Mutating a minibinder against a Lysobacter DUF4426 protein

The target is a DUF4426 domain-containing protein from Lysobacter.

Target sequence: MGSATTRMTFIARTAGALLGLAMLAGCDGGLPPVSTPVDAPTEAVSTVGDATVRASVVTTGSLGQAVADRYGIERGDDIVMLLVGLRRGEGADEVSVPARITATASDLRGQRHSIEMRELQSGELLDYVGTLQVDMPETLRFEVQIVREDGSSERMEFTREFSRR

Starting binder sequence: QRRSQGDVFDSELVVYLRFIANAIKKNDEDLPDFIDDVVDFLKEKNLDIEEFREALLDYAEDNGYIEAAEKFIDALEKRLQ

Modelled complex:
């Protein structure tokens, strides 16, 4: 004989938003989810018109040989790579969006370094990649200007720290 | 001794996921070589395959590659057996 299943309340008859908020605020929120510290974002995200733009930065020494060879990237622990891509749509209908990308990095001494961006075409997918050789350790503030063919534009700014390897 | 941050979503993982996701989306003929790269990456970062699976599937869901990503993960898991 099954024990009491009378704990099923009339939740479906109440405004579901309240129950959803309670679950979000209550029991599962006590355990830290896969939330990252705010001061160490892994990827910068913004929008330009109907496209999402994502910018990421790593040392190229962290790339595997097949990936680096496939995309013509020189590997090095003193080489910083900026990767930018624009995408529009969702799921199977997602497409790459072309843009003019200009980027600079400023060090802690205030010196600005231009990052030459090139297209990285892979089938129908399009990204933009640039590299900069850096004396590690270093902190760099990136400024990325994105201009689409229709004239819509966005400016992204973010800071990244690089340790010596 | 290198100290891991314990953070699955560090910048290196995200960029790596982006390159792999692009290769998966276009069904790149070099995907088998990328599997070898991922094996080496997981070992170097001391990441469990389940952590990589979770990160890749979250990224693929947001960018519409979920079925192809599951196929890649299946191949990766066989390689790690």

All structures and binding effects here are computed, not measured.

1. Problem: What does p.Phe34Met + p.Glu44Asp do to the binder? Solution: Predicted binding is about unchanged, so the starting design remains the parent sequence. In helix 2, Met34 keeps phenylalanine's contacts with target Val67 and Arg70 but loses Ala66, while position 44 has no lasting contact either way. The binder shifts and gains contacts along helix 1, which may compensate.

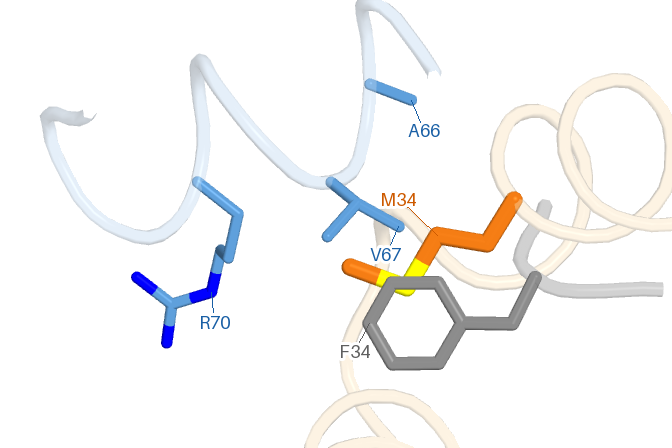
The p.Phe34Met mutation, with the old side chain gray, the new one orange, and target Ala66, Val67 and Arg70 blue. Throughout, dashed lines are the polar contacts of just the one model drawn; the text goes by what most predictions agree on, which may be fewer bonds.

2. Problem: How does p.Phe19Met fare? Solution: The mutant is predicted to bind worse and is dropped. Binder Phe19, in helix 1, sits against target Leu63, Val67, Tyr71, Ile73, Met81, Leu83 and Leu120. The mutant cannot be placed reliably, but a flexible methionine plausibly fills this hydrophobic patch less well than a flat ring.

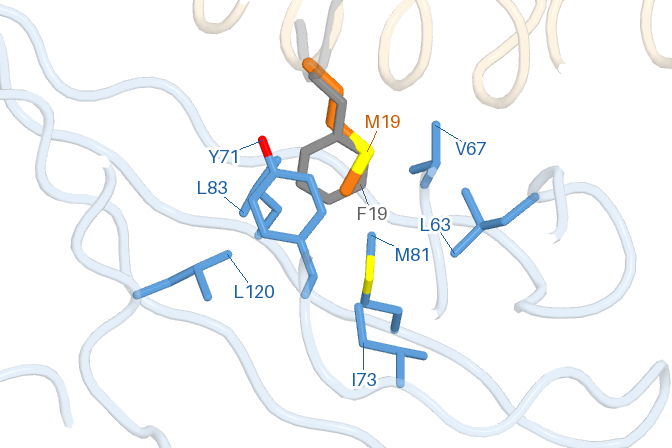
The p.Phe19Met mutation among target Leu63, Val67, Tyr71, Ile73, Met81, Leu83 and Leu120.

3. Problem: What about p.Phe19Tyr + p.Asp28Glu? Solution: This is a poorer predicted binder, and the parent sequence stays. Tyrosine adds a hydroxyl at the hydrophobic patch, while glutamate lengthens a binder loop residue that forms a salt bridge with target Arg70. Either could be responsible, and there is no dependable model to inspect.

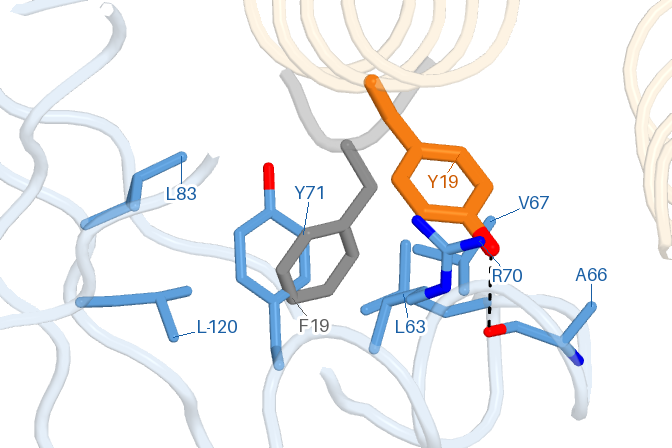
The p.Phe19Tyr mutation with target Leu63, Val67, Arg70 and Tyr71.

4. Problem: What follows from p.Phe9Trp? Solution: The mutant is predicted to bind about as well and is not kept. Neither ring at this helix 1 position steadily touches the target. The binder moves enough for its Glu12 to meet target Val58, without evident benefit.

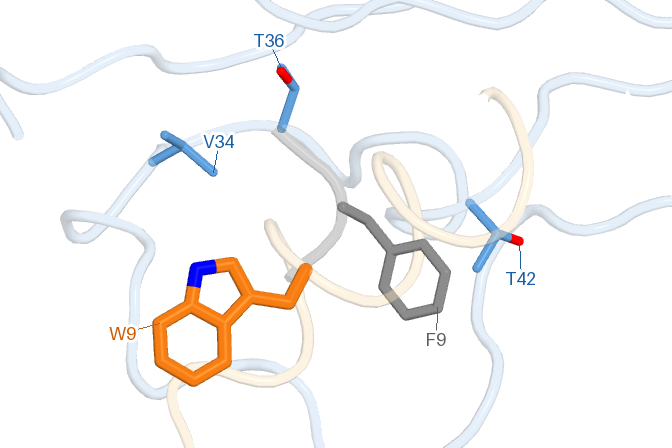
The p.Phe9Trp mutation with target Val34, Thr36 and Thr42.

5. Problem: How does p.Val15Thr compare? Solution: It is a comparable predicted binder, and valine stays. The similarly sized threonine, in helix 1, still rests against target Val58 and adds a hydrogen bond to target Ser56. That gain may be offset as binder Tyr16 and Phe19 lose touch with target Val67 and Ile73, respectively.

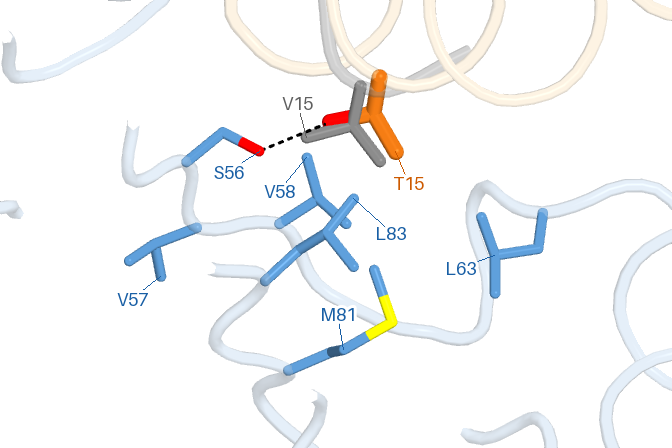
The p.Val15Thr mutation with target Ser56, Val58 and Met81.

6. Problem: What is the effect of p.Asn63His? Solution: It is predicted to boost binding and joins the parent sequence. In helix 3, asparagine only grazes target Arg54 and Glu94, whereas histidine lies against Glu94 and hydrogen bonds to it. The larger polar ring seems to reach this acidic loop residue better, even though binder Tyr16 slips off target Leu63.

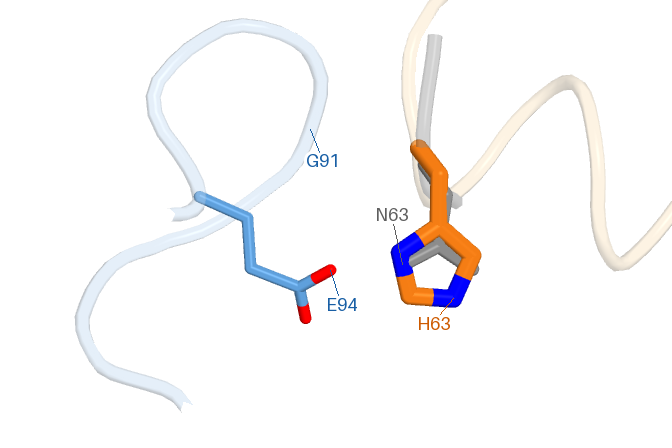
The p.Asn63His mutation with target Gly91 and Glu94, the old binder overlaid on the new pose.

7. Problem: What happens with p.Arg18Met + p.Phe19Ile? Solution: The mutant is predicted to bind far worse and is discarded. Binder Arg18, in helix 1, forms salt bridges with target Glu43 and Asp127, which neutral methionine cannot make, and isoleucine removes the ring from the hydrophobic patch. No trustworthy complex emerges, and the two effects cannot be separated.

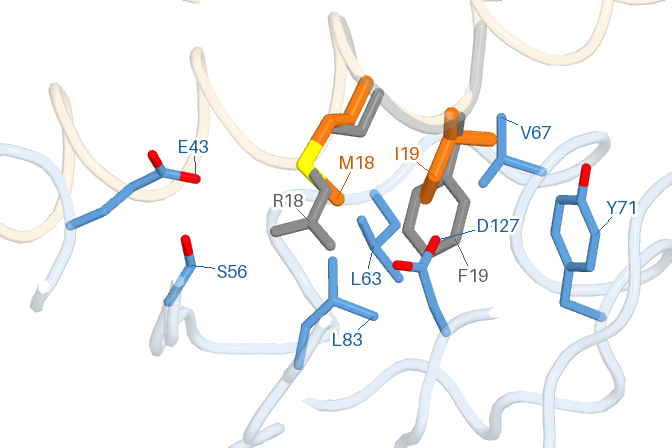
The p.Arg18Met + p.Phe19Ile mutant overlaid on the earlier pose, with target Glu43, Tyr71, Leu83 and Asp127.

8. Problem: What does p.Arg18Phe do? Solution: It is predicted to diminish binding, so the parent sequence stands. Phenylalanine leans on target Asp127 but gives up both salt bridges and the contact with target Leu83. A nonpolar ring is probably a poor partner for these acidic side chains.

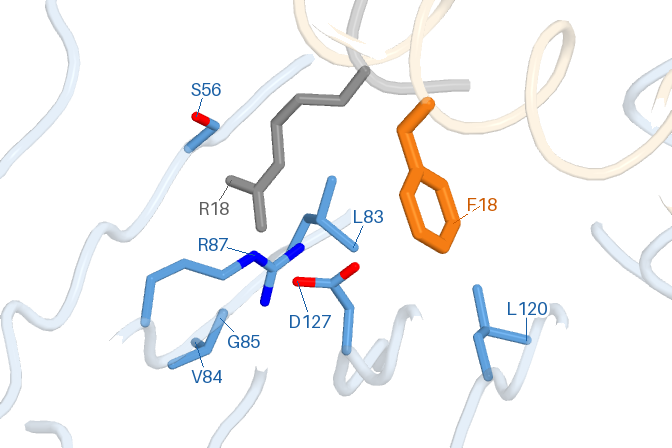
The p.Arg18Phe mutation with target Leu83, Arg87 and Asp127.

9. Problem: How does p.Val15Arg fare? Solution: This is a far poorer predicted binder and is set aside. Valine nestles against target Val58, while the mutant's position on the target is uncertain. Since threonine is tolerated here, arginine's length and charge are the likely obstacles.

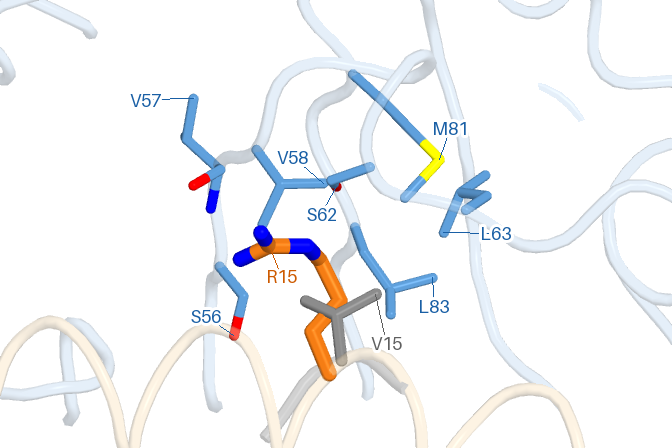
The p.Val15Arg mutant overlaid on the earlier pose, with target Val58, Leu63, Met81 and Leu83.

10. Problem: What comes of p.Phe19Asp? Solution: The mutant is predicted to bind worse, and phenylalanine stays. Aspartate forms a salt bridge with target Arg70 and a hydrogen bond with target Tyr71, but abandons the rest of the hydrophobic patch. Binder Asp28 also loses its own bridge to Arg70. New polar contacts, including some from binder Ser11 and Glu12, apparently cannot replace the ring's packing.

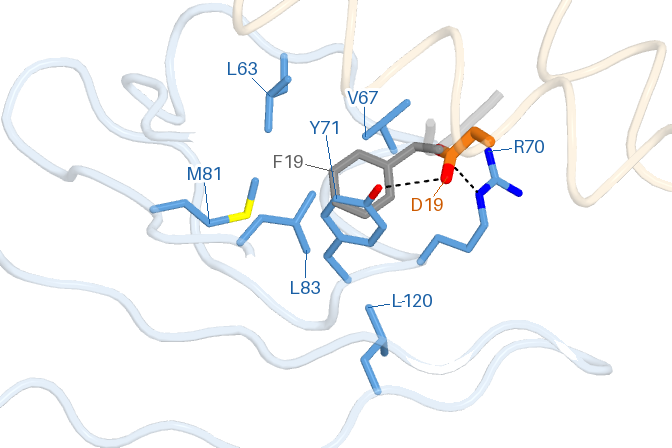
The p.Phe19Asp mutation with target Val67, Arg70, Tyr71 and Leu83.

11. Problem: What about p.Arg18Lys + p.Asp62Asn? Solution: This mutant is predicted to bind better and becomes the parent sequence. Lys18 keeps the salt bridge to target Asp127 and remains near the like-charged Arg87, but trades target Glu43 and Leu83 for Leu125. In helix 3, position 62 goes from a backbone hydrogen bond with target Gly91 to a glancing contact. As the binder shifts, its Tyr16 and Asn22 gain hydrogen bonds to the target backbone at Gly64 and Ser122. These may help, but neither mutation can be credited alone.

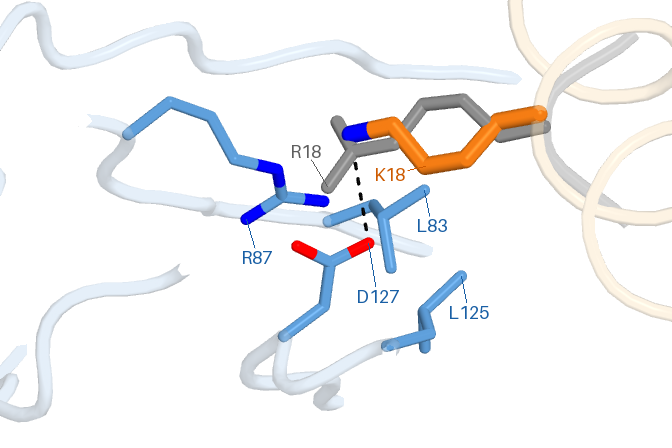
The p.Arg18Lys mutation with target Leu83, Arg87, Leu125 and Asp127, the old binder overlaid on the new pose.

12. Problem: How does p.Tyr16His compare? Solution: It is predicted to diminish binding and is not adopted. This helix 1 position keeps its contacts with target Leu63 and Gly64 and adds a hydrogen bond to the backbone of target Ser62, so local contacts do not explain the result. The cost may lie elsewhere, as binder Lys18 and Asp37 lose packing against target Leu125 and Val67.

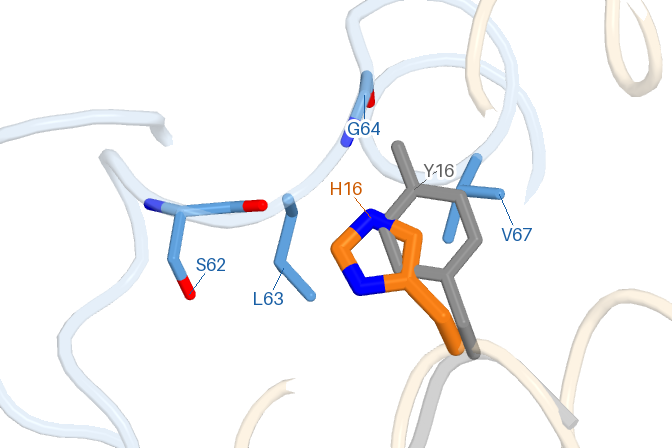
The p.Tyr16His mutation with target Ser62, Leu63, Gly64 and Val67.

13. Problem: What is the effect of p.Asn22His? Solution: The mutant is a far better predicted binder and takes over as the parent sequence. In helix 1, asparagine hydrogen bonds to target Tyr71 and Ser122 and touches Leu125. Histidine fits against target Tyr71, Leu120, Ser122, Leu125 and Asp127, with hydrogen bonds to Ser122 and Asp127. A ring that can both pack and hydrogen bond seems well suited to this partly hydrophobic, partly polar site. Binder Lys18 also gains a salt bridge to target Glu43, while binder Asp30 loses one to target Arg70.

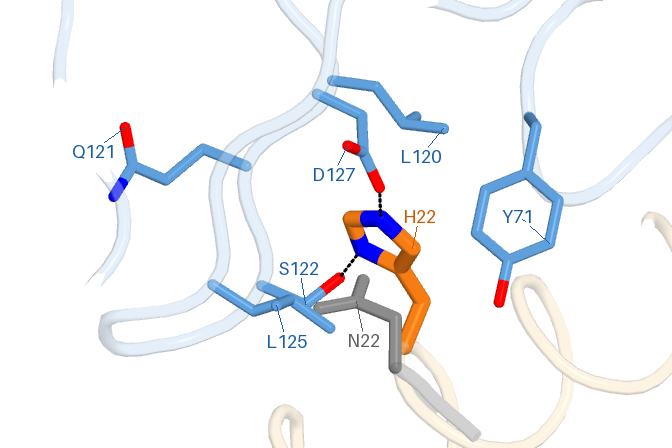
The p.Asn22His mutation with target Tyr71, Leu120, Ser122, Leu125 and Asp127, the old binder overlaid on the new pose.

14. Problem: What does p.Arg2Pro do? Solution: Predicted binding stays about level, and the mutation is left out. Neither residue makes a lasting target contact from the binder's N-terminal loop, which probably explains the indifference.

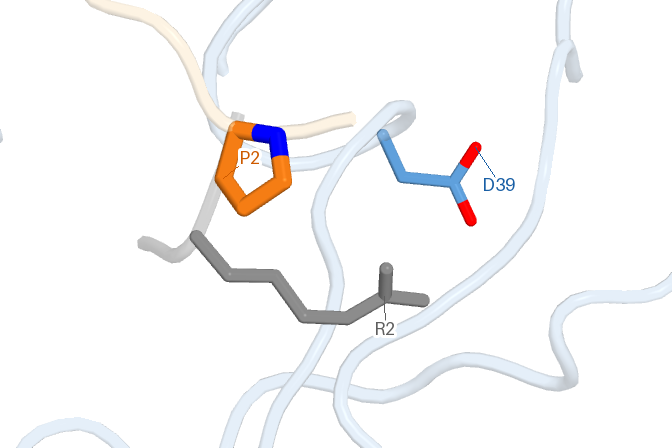
The p.Arg2Pro mutation with target Asp39.

15. Problem: What happens with p.Glu51Asn? Solution: The mutant is predicted to bind much like the parent sequence, which is retained. This helix 3 position has no stable target partner before or after. Binder Ser11 loses a hydrogen bond to the backbone of target Pro41, at little apparent cost.

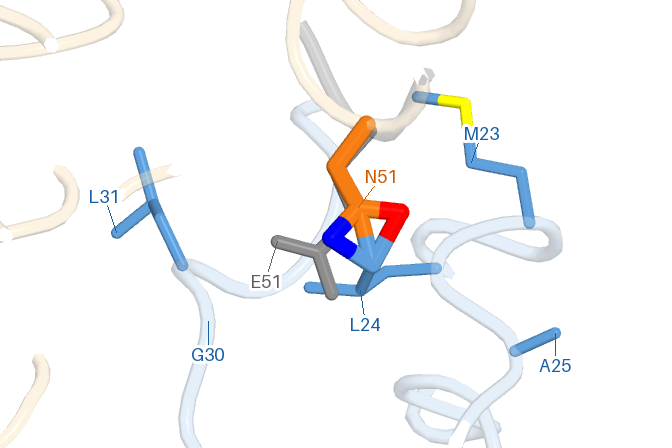
The p.Glu51Asn mutation with target Met23, Leu24 and Leu31, the old binder overlaid on the new pose.

The best design carries p.Arg18Lys + p.Asn22His + p.Asp62Asn + p.Asn63His. It is predicted to bind far better than the starting design, and its interface is modelled with confidence.

Final binder sequence: QRRSQGDVFDSELVVYLKFIAHAIKKNDEDLPDFIDDVVDFLKEKNLDIEEFREALLDYAENHGYIEAAEKFIDALEKRLQ

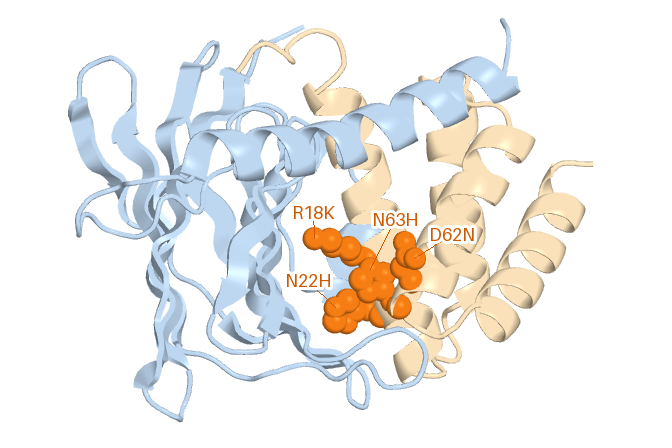
The whole final complex, with the target pale blue, the binder pale orange and the side chains that differ from the start as orange spheres.

The predictions favor an interface built on binder helix 1. They prefer phenylalanine at 19 for the hydrophobic patch around target Val67, Tyr71 and Leu83, and histidine at 22 beside target Ser122 and Asp127. They also favor a positive charge at 18 near target Glu43 and Asp127, a small side chain at 15 against target Val58, and tyrosine over histidine at 16.

Beyond that helix, binder His63 is favored against target Glu94. Binder Asp28, Phe34 and Asp37 contact the target stretch from Gly64 to Arg70, though none is tested alone. The predictions argue against replacing binder Phe19, making position 18 nonpolar or putting a long, charged residue at 15, and they show little gain from mutations at positions without steady target contact.